# Reading a Nanobody Interface on an ABC Transporter-Like Protein

The most distinctive residue of this site is a phenylalanine on a helix, with a tyrosine one turn further along and charged side chains close by. A binder here has to satisfy an oily patch and its polar surroundings at once. The target is an ABC transporter-like protein from *Paenibacillus larvae*, and the sequence shown may be one domain of it.

Target sequence: MGSRIKIFGYVADNPFLYESLTGYEYITFLSQLWEVSYPEEIVSDLLERFQIKEVYDKRITDYSFGMKKKLAIIGALVHQPKCLILDEPLNGLDPTSAFTAKLFLKEYVNQGNTVFFSTHTLEIAQKLCHRVALLKDGCIYNCDTVENLTQNQSIDLESYYMDVTQSYK

The binder is a nanobody, numbered sequentially along the chain shown, not by an antibody scheme.

Starting nanobody: QVQLQESGGGLVQAGGSLRLSCAASGSSLSIYTTGWYRQAPGKQRELVAVIPGTSPDYADSVKGRFTISRDNAKNTVYLQMDSLRPEDTAVYYCNALKWKNGYSSYWGQGTQVTVSS

A model of the two together, with the target as the first chain:
Amino acid sequence: MGSRIKIFGYVADNPFLYESLTGYEYITFLSQLWEVSYPEEIVSDLLERFQIKEVYDKRITDYSFGMKKKLAIIGALVHQPKCLILDEPLNGLDPTSAFTAKLFLKEYVNQGNTVFFSTHTLEIAQKLCHRVALLKDGCIYNCDTVENLTQNQSIDLESYYMDVTQSYK
Amino acid sequence: QVQLQESGGGLVQAGGSLRLSCAASGSSLSIYTTGWYRQAPGKQRELVAVIPGTSPDYADSVKGRFTISRDNAKNTVYLQMDSLRPEDTAVYYCNALKWKNGYSSYWGQGTQVTVSS
Repeated sequence: MGSRIKIFGYVADNPFLYESLTGYEYITFLSQLWEVSYPEEIVSDLLERFQIKEVYDKRITDYSFGMKKKLAIIGALVHQPKCLILDEPLNGLDPTSAFTAKLFLKEYVNQGNTVFFSTHTLEIAQKLCHRVALLKDGCIYNCDTVENLTQNQSIDLESYYMDVTQSYK
Repeated sequence: QVQLQESGGGLVQAGGSLRLSCAASGSSLSIYTTGWYRQAPGKQRELVAVIPGTSPDYADSVKGRFTISRDNAKNTVYLQMDSLRPEDTAVYYCNALKWKNGYSSYWGQGTQVTVSS
């Protein structure tokens, strides 16, 4: 892999996994692909946090959608990227898993890394993001800090979005 | 590196309170995100509360009842648990996490909390 690709980790909303593999085999494969040693301590800790340690040695074909997404997030981290690109990262997760993933992303950023993610849930964007790009009909209508778009929390982001998109006609 | 030691667990009646402590040695907790997790028998470890660099967050099941705090001078993280319920019965673990200059994660040995009905 080129050095510039190593700074990114990517997870699709419906991640592609080699489902005949176990979770362990899949993560080992990714470590080999990135030419890194299997990061035992990091993977073991993330398996515990995401509550998939007990299924790690089972074939991915037997995982739920949420388990597949959590494994994909771990896989995107084996090479320790500086930037995560995530498509609907909380979609399909139960409330406990969504809470854990949200706080993990906040801490990943708080420690000097970057996250770009998409969401349909504006409440999540308002609580989690520093900056938001608002899309309608394939176009960016606004890209600014959450603080500016919510007028320092005078309105919520959903109200702002509904006003802008309704008045666009 | 940091070593974590939990204390303050015990047996308490439903509706009662306990205060857990997590004392750290070897490094200052101020450079870590610290949190409390719990694991009930036959269940997986789950996040209860975390204190990131700015403000605490809580699992929905404990909001309004539990309060996490950190005392940097004592290098200790606390979990104040009020209005305890039997379903809060678990081993409670302290965690310290840092991404800066590489990924580092440290766990304590755990402290048992048992809430009788």

The phenylalanine is Phe104. Its helix also offers Phe99, Leu103, Lys106, Glu107, Tyr108 and Gln111, while a second helical stretch supplies Glu41, Ile42, Asp45, Glu48 and Arg49. In the starting model, the binder's Trp99, in CDR3, packs on Phe104 and Tyr108, its Tyr103 reaches Ile42 and Asp45, and its Asp57, in CDR2, forms a salt bridge with Lys106. All the structures and binding outcomes described here are computed; none has been measured.

## I31D + L97V

The starting nanobody is the first parent. Its Ile31, in CDR1, lies near the target's Gln111 with little real contact, and Leu97, in CDR3, is similarly loose beside Arg49 and Gln111. One substitution brings in a negative charge; the other trims an oily side chain.

In comparison to the parent, the mutant carrying I31D + L97V shows a predicted loss of affinity for the target, so the parent stays. The model gives no reliable placement for either new side chain, and the old contacts are too slight to explain the loss.

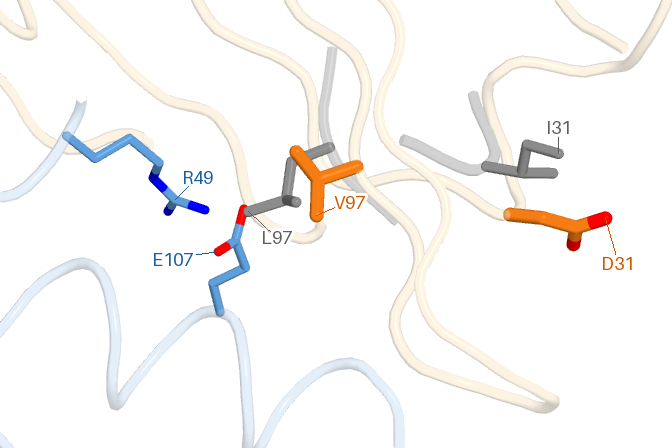
Close-up of I31D + L97V, with the old side chains in gray, the new ones in orange, and the target's Arg49 and Glu107 in blue. Only one of the repeated predictions is pictured each time, with dashes for its possible hydrogen bonds; some don't hold up in repeat predictions, and the text doesn't count them.

## T33V + L97V

Thr33, in CDR1, hydrogen-bonds to the target's Glu107 and packs against it. Here it becomes valine, alongside the same change at the loosely placed Leu97.

For binding to the target, T33V + L97V is predicted to be harmful, and the parent is kept. Again the new contacts cannot be read with confidence. Valine's side chain cannot hydrogen-bond to Glu107, which may be part of the cost, but the pair does not show which substitution matters more.

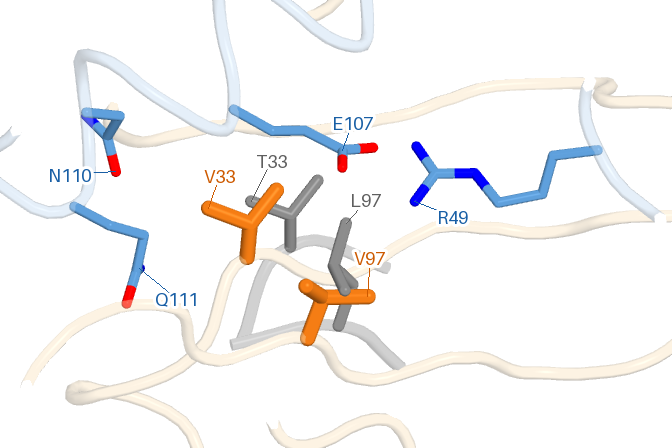
Close-up of T33V + L97V, with the target's Arg49, Glu107, Asn110 and Gln111.

## I31D + T33V + P52I

Ile31 and Thr33 change again, now with Pro52 in CDR2, which sits near Glu107 but hardly meets it. Leu97 is left alone.

When introduced into this binder, I31D + T33V + P52I is predicted to improve binding to the target, and the mutant becomes the new parent. Ile52 now packs on Leu103, Lys106, Glu107 and Asn110. Val33 gives up the hydrogen bond but packs on Glu107 and Gln111, while Asp31 stays only loosely near Gln111. There are losses too: the binder's Arg45 no longer forms its salt bridge with Glu48. The added nonpolar packing probably outweighs them, though the three substitutions are not separated.

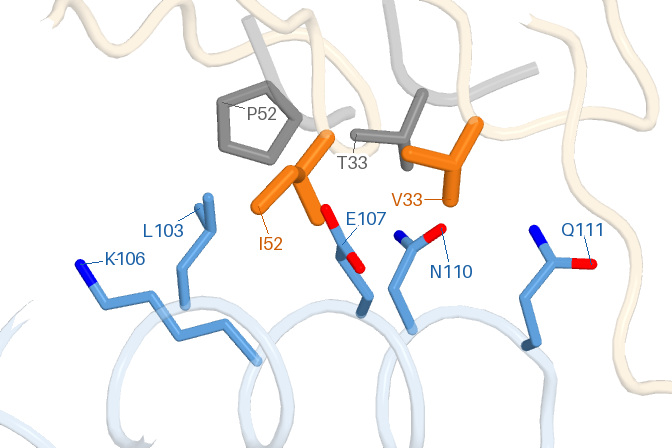
Close-up of T33V and P52I, with the target's Leu103, Lys106, Glu107, Asn110 and Gln111.

## K98T

Lys98, in CDR3, lies beside Gln111 without engaging it closely. Threonine is shorter and uncharged, but still polar.

K98T, compared with the parent, is predicted to enhance affinity for the target, and it is carried forward. Thr98 hydrogen-bonds to Gln111, a sensible match between two polar side chains and the likely source of the gain. It comes despite lost contacts elsewhere, including the hydrogen bond from the binder's Tyr37 to Arg49 and the packing of Trp99 on Leu77.

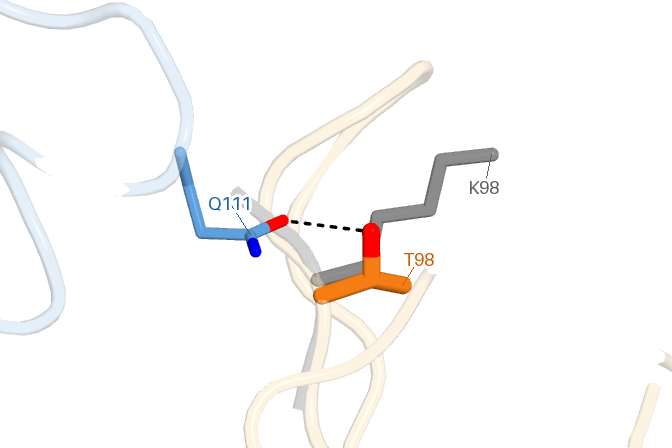
Close-up of K98T, with the target's Gln111.

## S105G

In the current parent, Ser105, in CDR3, lies close to the target's Glu41 and Asp45 but makes little of either. Glycine removes its side chain altogether.

All told, the S105G mutant is predicted to bind the target much more weakly, and it is set aside. Gly105 keeps no lasting contact with the target, although Trp99 regains its packing on Leu77. So little contact is lost that the interface does not account for so large a drop.

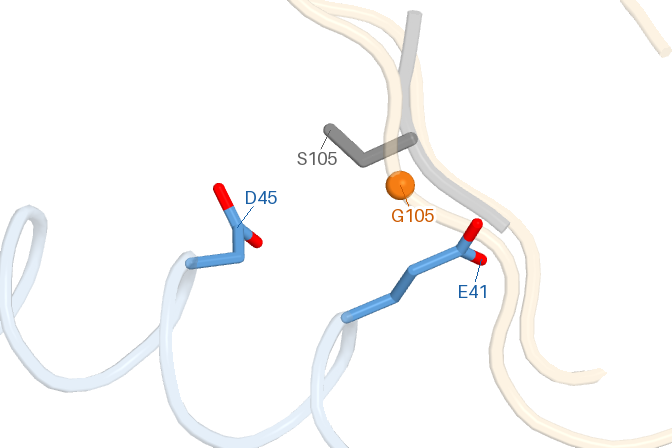
Close-up of S105G, with the target's Glu41 and Asp45.

## L97V + S105G

The same glycine substitution returns, joined by L97V. In this parent, Leu97 has only light contact with Arg49, Glu107 and Gln111.

In comparison to the parent, the mutant carrying L97V + S105G shows a predicted gain in affinity for the target, and it becomes the new parent. Val97 packs on Glu107, and the backbone of Gly105 hydrogen-bonds to Glu41. Tyr37 again hydrogen-bonds to Arg49 and packs on it, while Tyr103 loses its hydrogen bond to Asp45. Since S105G alone does badly, its value appears to depend on Val97; the contacts do not show why.

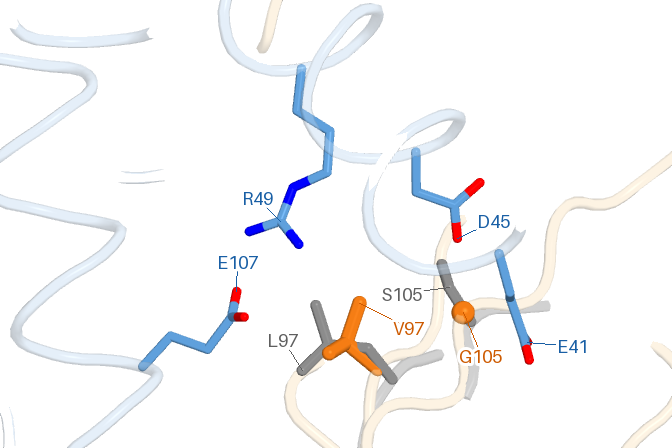
Close-up of L97V + S105G, with the target's Glu41, Asp45, Arg49 and Glu107.

## Y103F

Tyr103, in CDR3, packs on Ile42 and Asp45, and its side chain hydrogen-bonds to Arg49. Its backbone also hydrogen-bonds to Gln80. Phenylalanine keeps the ring and drops the hydroxyl.

For binding to the target, Y103F is predicted to be inconsequential, and the parent remains. Phe103 still packs on Ile42 and Asp45, adds Glu41, and keeps the backbone bond to Gln80, losing only the side-chain bond to Arg49. The aromatic ring therefore seems to matter more here than the hydroxyl.

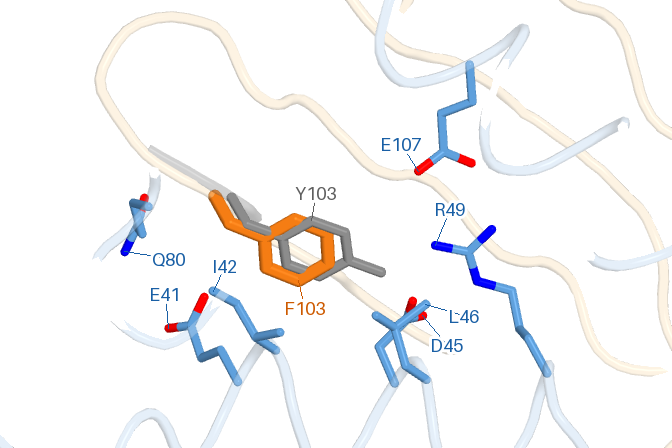
Close-up of Y103F, with the target's Glu41, Ile42, Asp45, Leu46, Arg49, Gln80 and Glu107.

## V50Y + G53Y

Val50, in CDR2, packs on Leu103. Gly53, in the same loop, comes near Asn110 but does little there. Both become tyrosine, a large aromatic.

When introduced into this binder, V50Y + G53Y is predicted to have no clear effect on binding to the target, so it is not adopted. Tyr50 spreads over Phe99, Leu103 and Lys106, but Tyr53 engages Asn110 no better than glycine did. Meanwhile Ile52 loses its packing on Glu107 and Asn110, which may cancel what Tyr50 gains.

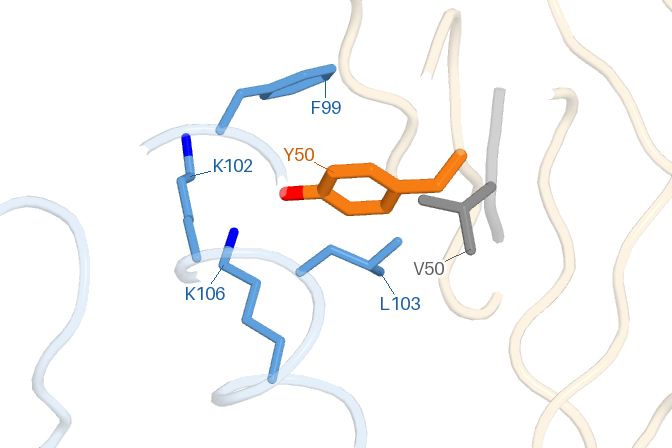
Close-up of V50Y, with the target's Phe99, Lys102, Leu103 and Lys106.

## D57E

Asp57, in CDR2, packs on Leu103 and forms a salt bridge with Lys106. Glutamate carries the same charge on a longer side chain.

D57E, compared with the parent, is predicted to preserve affinity for the target, and the parent stands. Glu57 keeps both the packing and the salt bridge. The negative charge opposite Lys106 is probably what counts, with either length able to supply it.

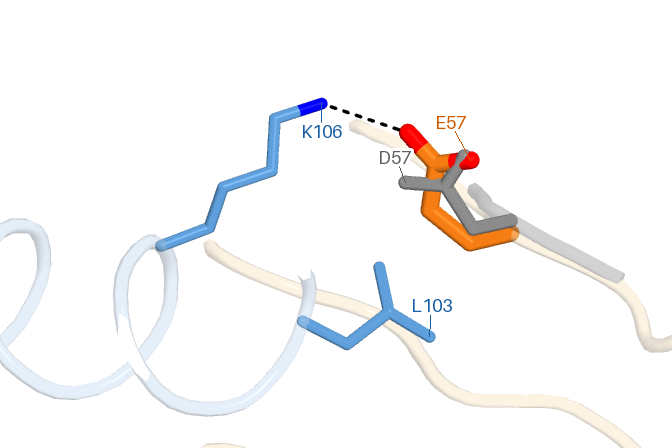
Close-up of D57E, with the target's Leu103 and Lys106.

## D31G + V97I + Y103N

Three positions change together. Asp31 hydrogen-bonds to Gln111 through its backbone, Val97 packs on Glu107, and Tyr103 makes the contacts described above with Ile42, Asp45, Arg49 and Gln80.

All told, the D31G + V97I + Y103N mutant is predicted to bind the target far more weakly, and it is dropped. None of the new residues can be placed dependably. Asparagine has no aromatic ring to replace tyrosine's, a plausible contributor, but the other two substitutions may share the blame.

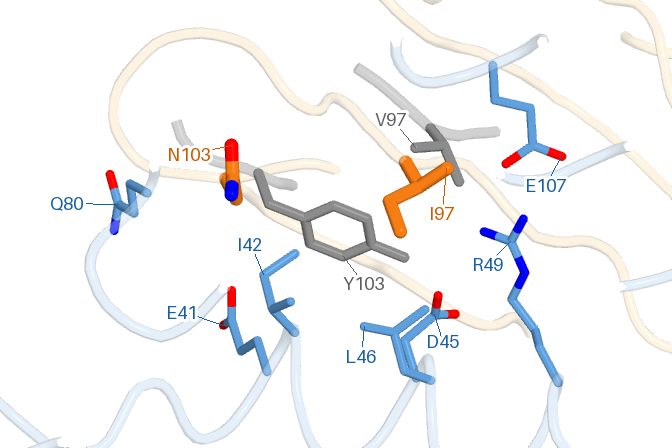
Close-up of V97I and Y103N, with the target's Glu41, Ile42, Asp45, Leu46, Arg49, Gln80 and Glu107.

## G102L + G105Y

Two CDR3 glycines gain bulk. Gly102 lies near Gln80 with scant contact, and Gly105 offers its backbone to Glu41.

In comparison to the parent, the mutant carrying G102L + G105Y shows a predicted loss of affinity for the target, so neither change is kept. Yet Leu102 packs on Gln80, and Tyr105 packs on Glu41 and Asp45. Against this, Tyr37 loses its contacts with Arg49, and the backbone bonds from positions 31 and 105 disappear. The added bulk may disturb more than it contributes.

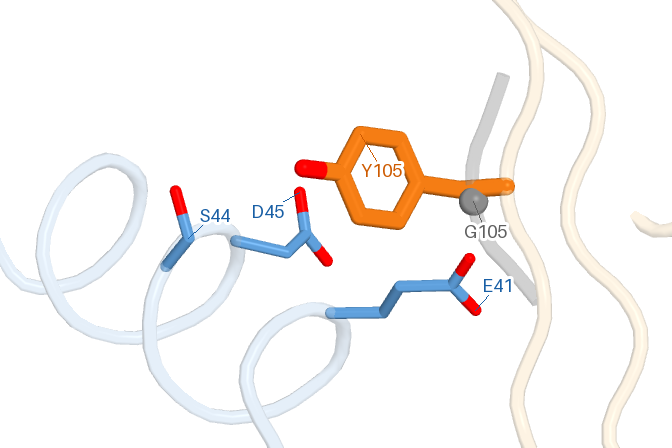
Close-up of G105Y, with the target's Glu41, Ser44 and Asp45.

## Y32I + Y103S + G105D

Tyr32, in CDR1, has only passing contact with Gln111. Tyr103 and Gly105 hold the positions already described, near Ile42 and Glu41.

For binding to the target, Y32I + Y103S + G105D is predicted to be severely harmful, and the parent is retained. The model offers no trustworthy new contacts. Serine lacks tyrosine's ring, and Asp105 would bring negative charge towards Glu41; either could hurt, but the trio does not separate them.

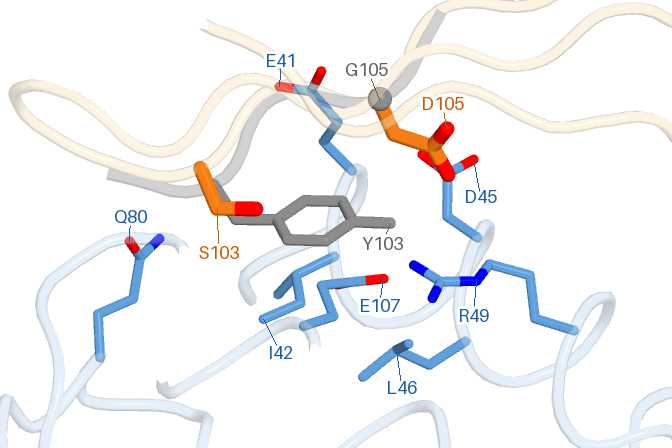
Close-up of Y103S and G105D laid onto the earlier design's pose, with the target's Glu41, Ile42, Asp45, Leu46, Arg49, Gln80 and Glu107.

## K100R

Lys100, in CDR3, lies near Gln111 without much contact. Arginine keeps the positive charge and has more ways to hydrogen-bond.

When introduced into this binder, K100R is predicted to have no clear effect on binding to the target, and the parent continues. Arg100 packs on Gln111, and its side chain hydrogen-bonds to the backbone of Asn110. These extra contacts bring no visible benefit, and the model does not say why.

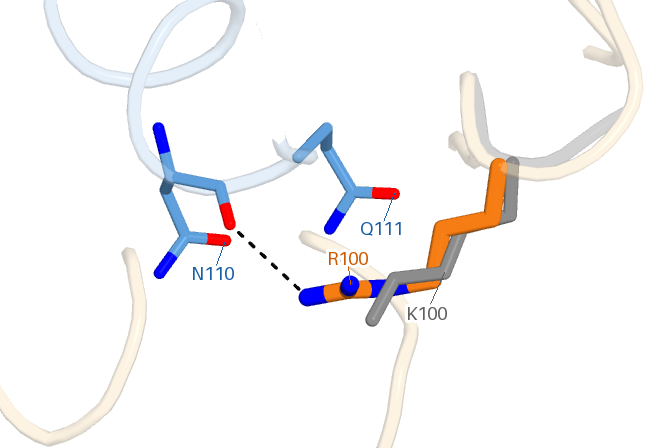
Close-up of K100R, with the target's Asn110 and Gln111.

## I52F + W99L + G105E

Ile52 packs on Lys106, Glu107 and Asn110. Trp99 packs on Ile42, Leu77, Phe104, Tyr108 and Gln111, with a side-chain hydrogen bond to Glu107 and a backbone one to Gln111. Gly105 keeps its backbone bond to Glu41.

I52F + W99L + G105E, compared with the parent, is predicted to reduce affinity for the target severely, and it is rejected. No new contact can be trusted. Leucine is smaller than tryptophan and cannot make its side-chain hydrogen bond, a likely part of the damage, though the other substitutions may add to it.

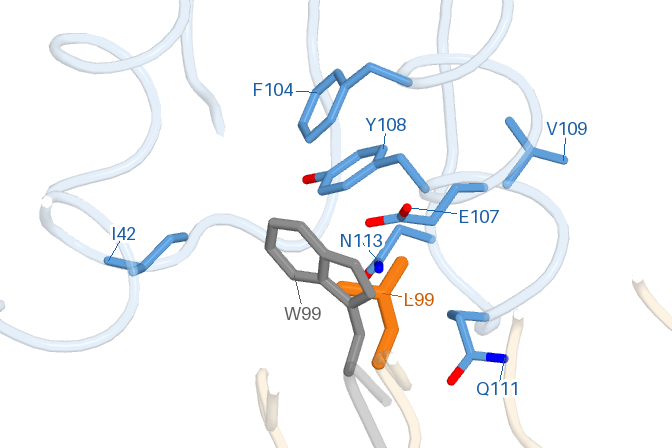
Close-up of W99L laid onto the earlier design's pose, with the target's Ile42, Phe104, Glu107, Tyr108, Val109, Gln111 and Asn113.

## D31H

Asp31 touches the target through its backbone, which hydrogen-bonds to Gln111. Histidine changes the side chain's charge and shape.

All told, the D31H mutant is predicted to bind the target no differently, and the parent is unchanged. His31 keeps the same backbone bond, so the side chain here probably matters little.

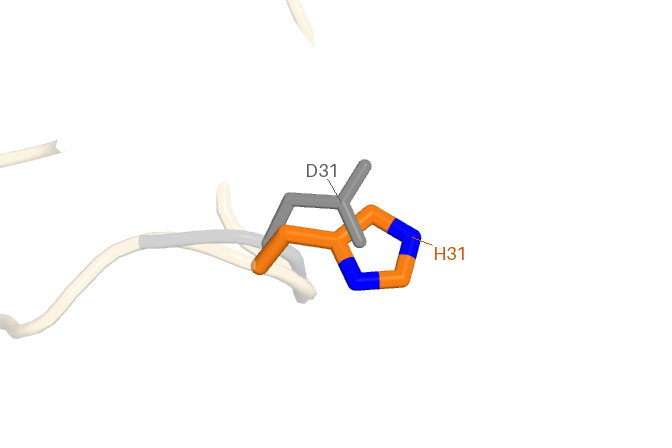
Close-up of D31H, where no target residue lies close enough to be drawn.

## The final design

The best design overall is the parent established by L97V + S105G. It carries I31D, T33V, P52I, L97V, K98T and S105G, and is predicted to bind far more strongly than the starting nanobody.

Final nanobody: QVQLQESGGGLVQAGGSLRLSCAASGSSLSDYVTGWYRQAPGKQRELVAVIIGTSPDYADSVKGRFTISRDNAKNTVYLQMDSLRPEDTAVYYCNAVTWKNGYSGYWGQGTQVTVSS

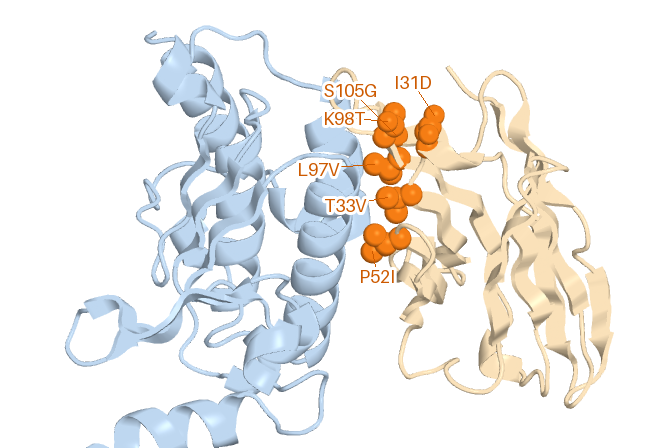
The whole final complex, with the target in pale blue, the binder in pale orange, and the side chains that differ from the start as orange spheres.

## What this target wants from a binder

The predictions favor a large aromatic at binder position 99, where tryptophan covers Phe104 and Tyr108; its one replacement, leucine, appears only in a failing trio. Position 103 wants an aromatic ring beside Ile42 and Asp45. Tyrosine and phenylalanine serve equally well, while asparagine and serine occur only in mutants that fail badly.

Around Glu107, nonpolar side chains that pack do well: valine at 33 and isoleucine at 52, though they succeed together and are never tested apart. Threonine at 98 suits Gln111 and is the clearest single gain. Position 57 wants a negative charge facing Lys106, and aspartate or glutamate will do.

Position 105 calls for the most care. Glycine is favored there with valine at 97, but not with leucine. Tyrosine, aspartate and glutamate at 105 all appear in weaker mutants, so bulk or negative charge near Glu41 and Asp45 is best avoided, with the caveat that other substitutions always came along. Positions 31, 50 and 100 are more forgiving, and extra contacts there bring no predicted gain.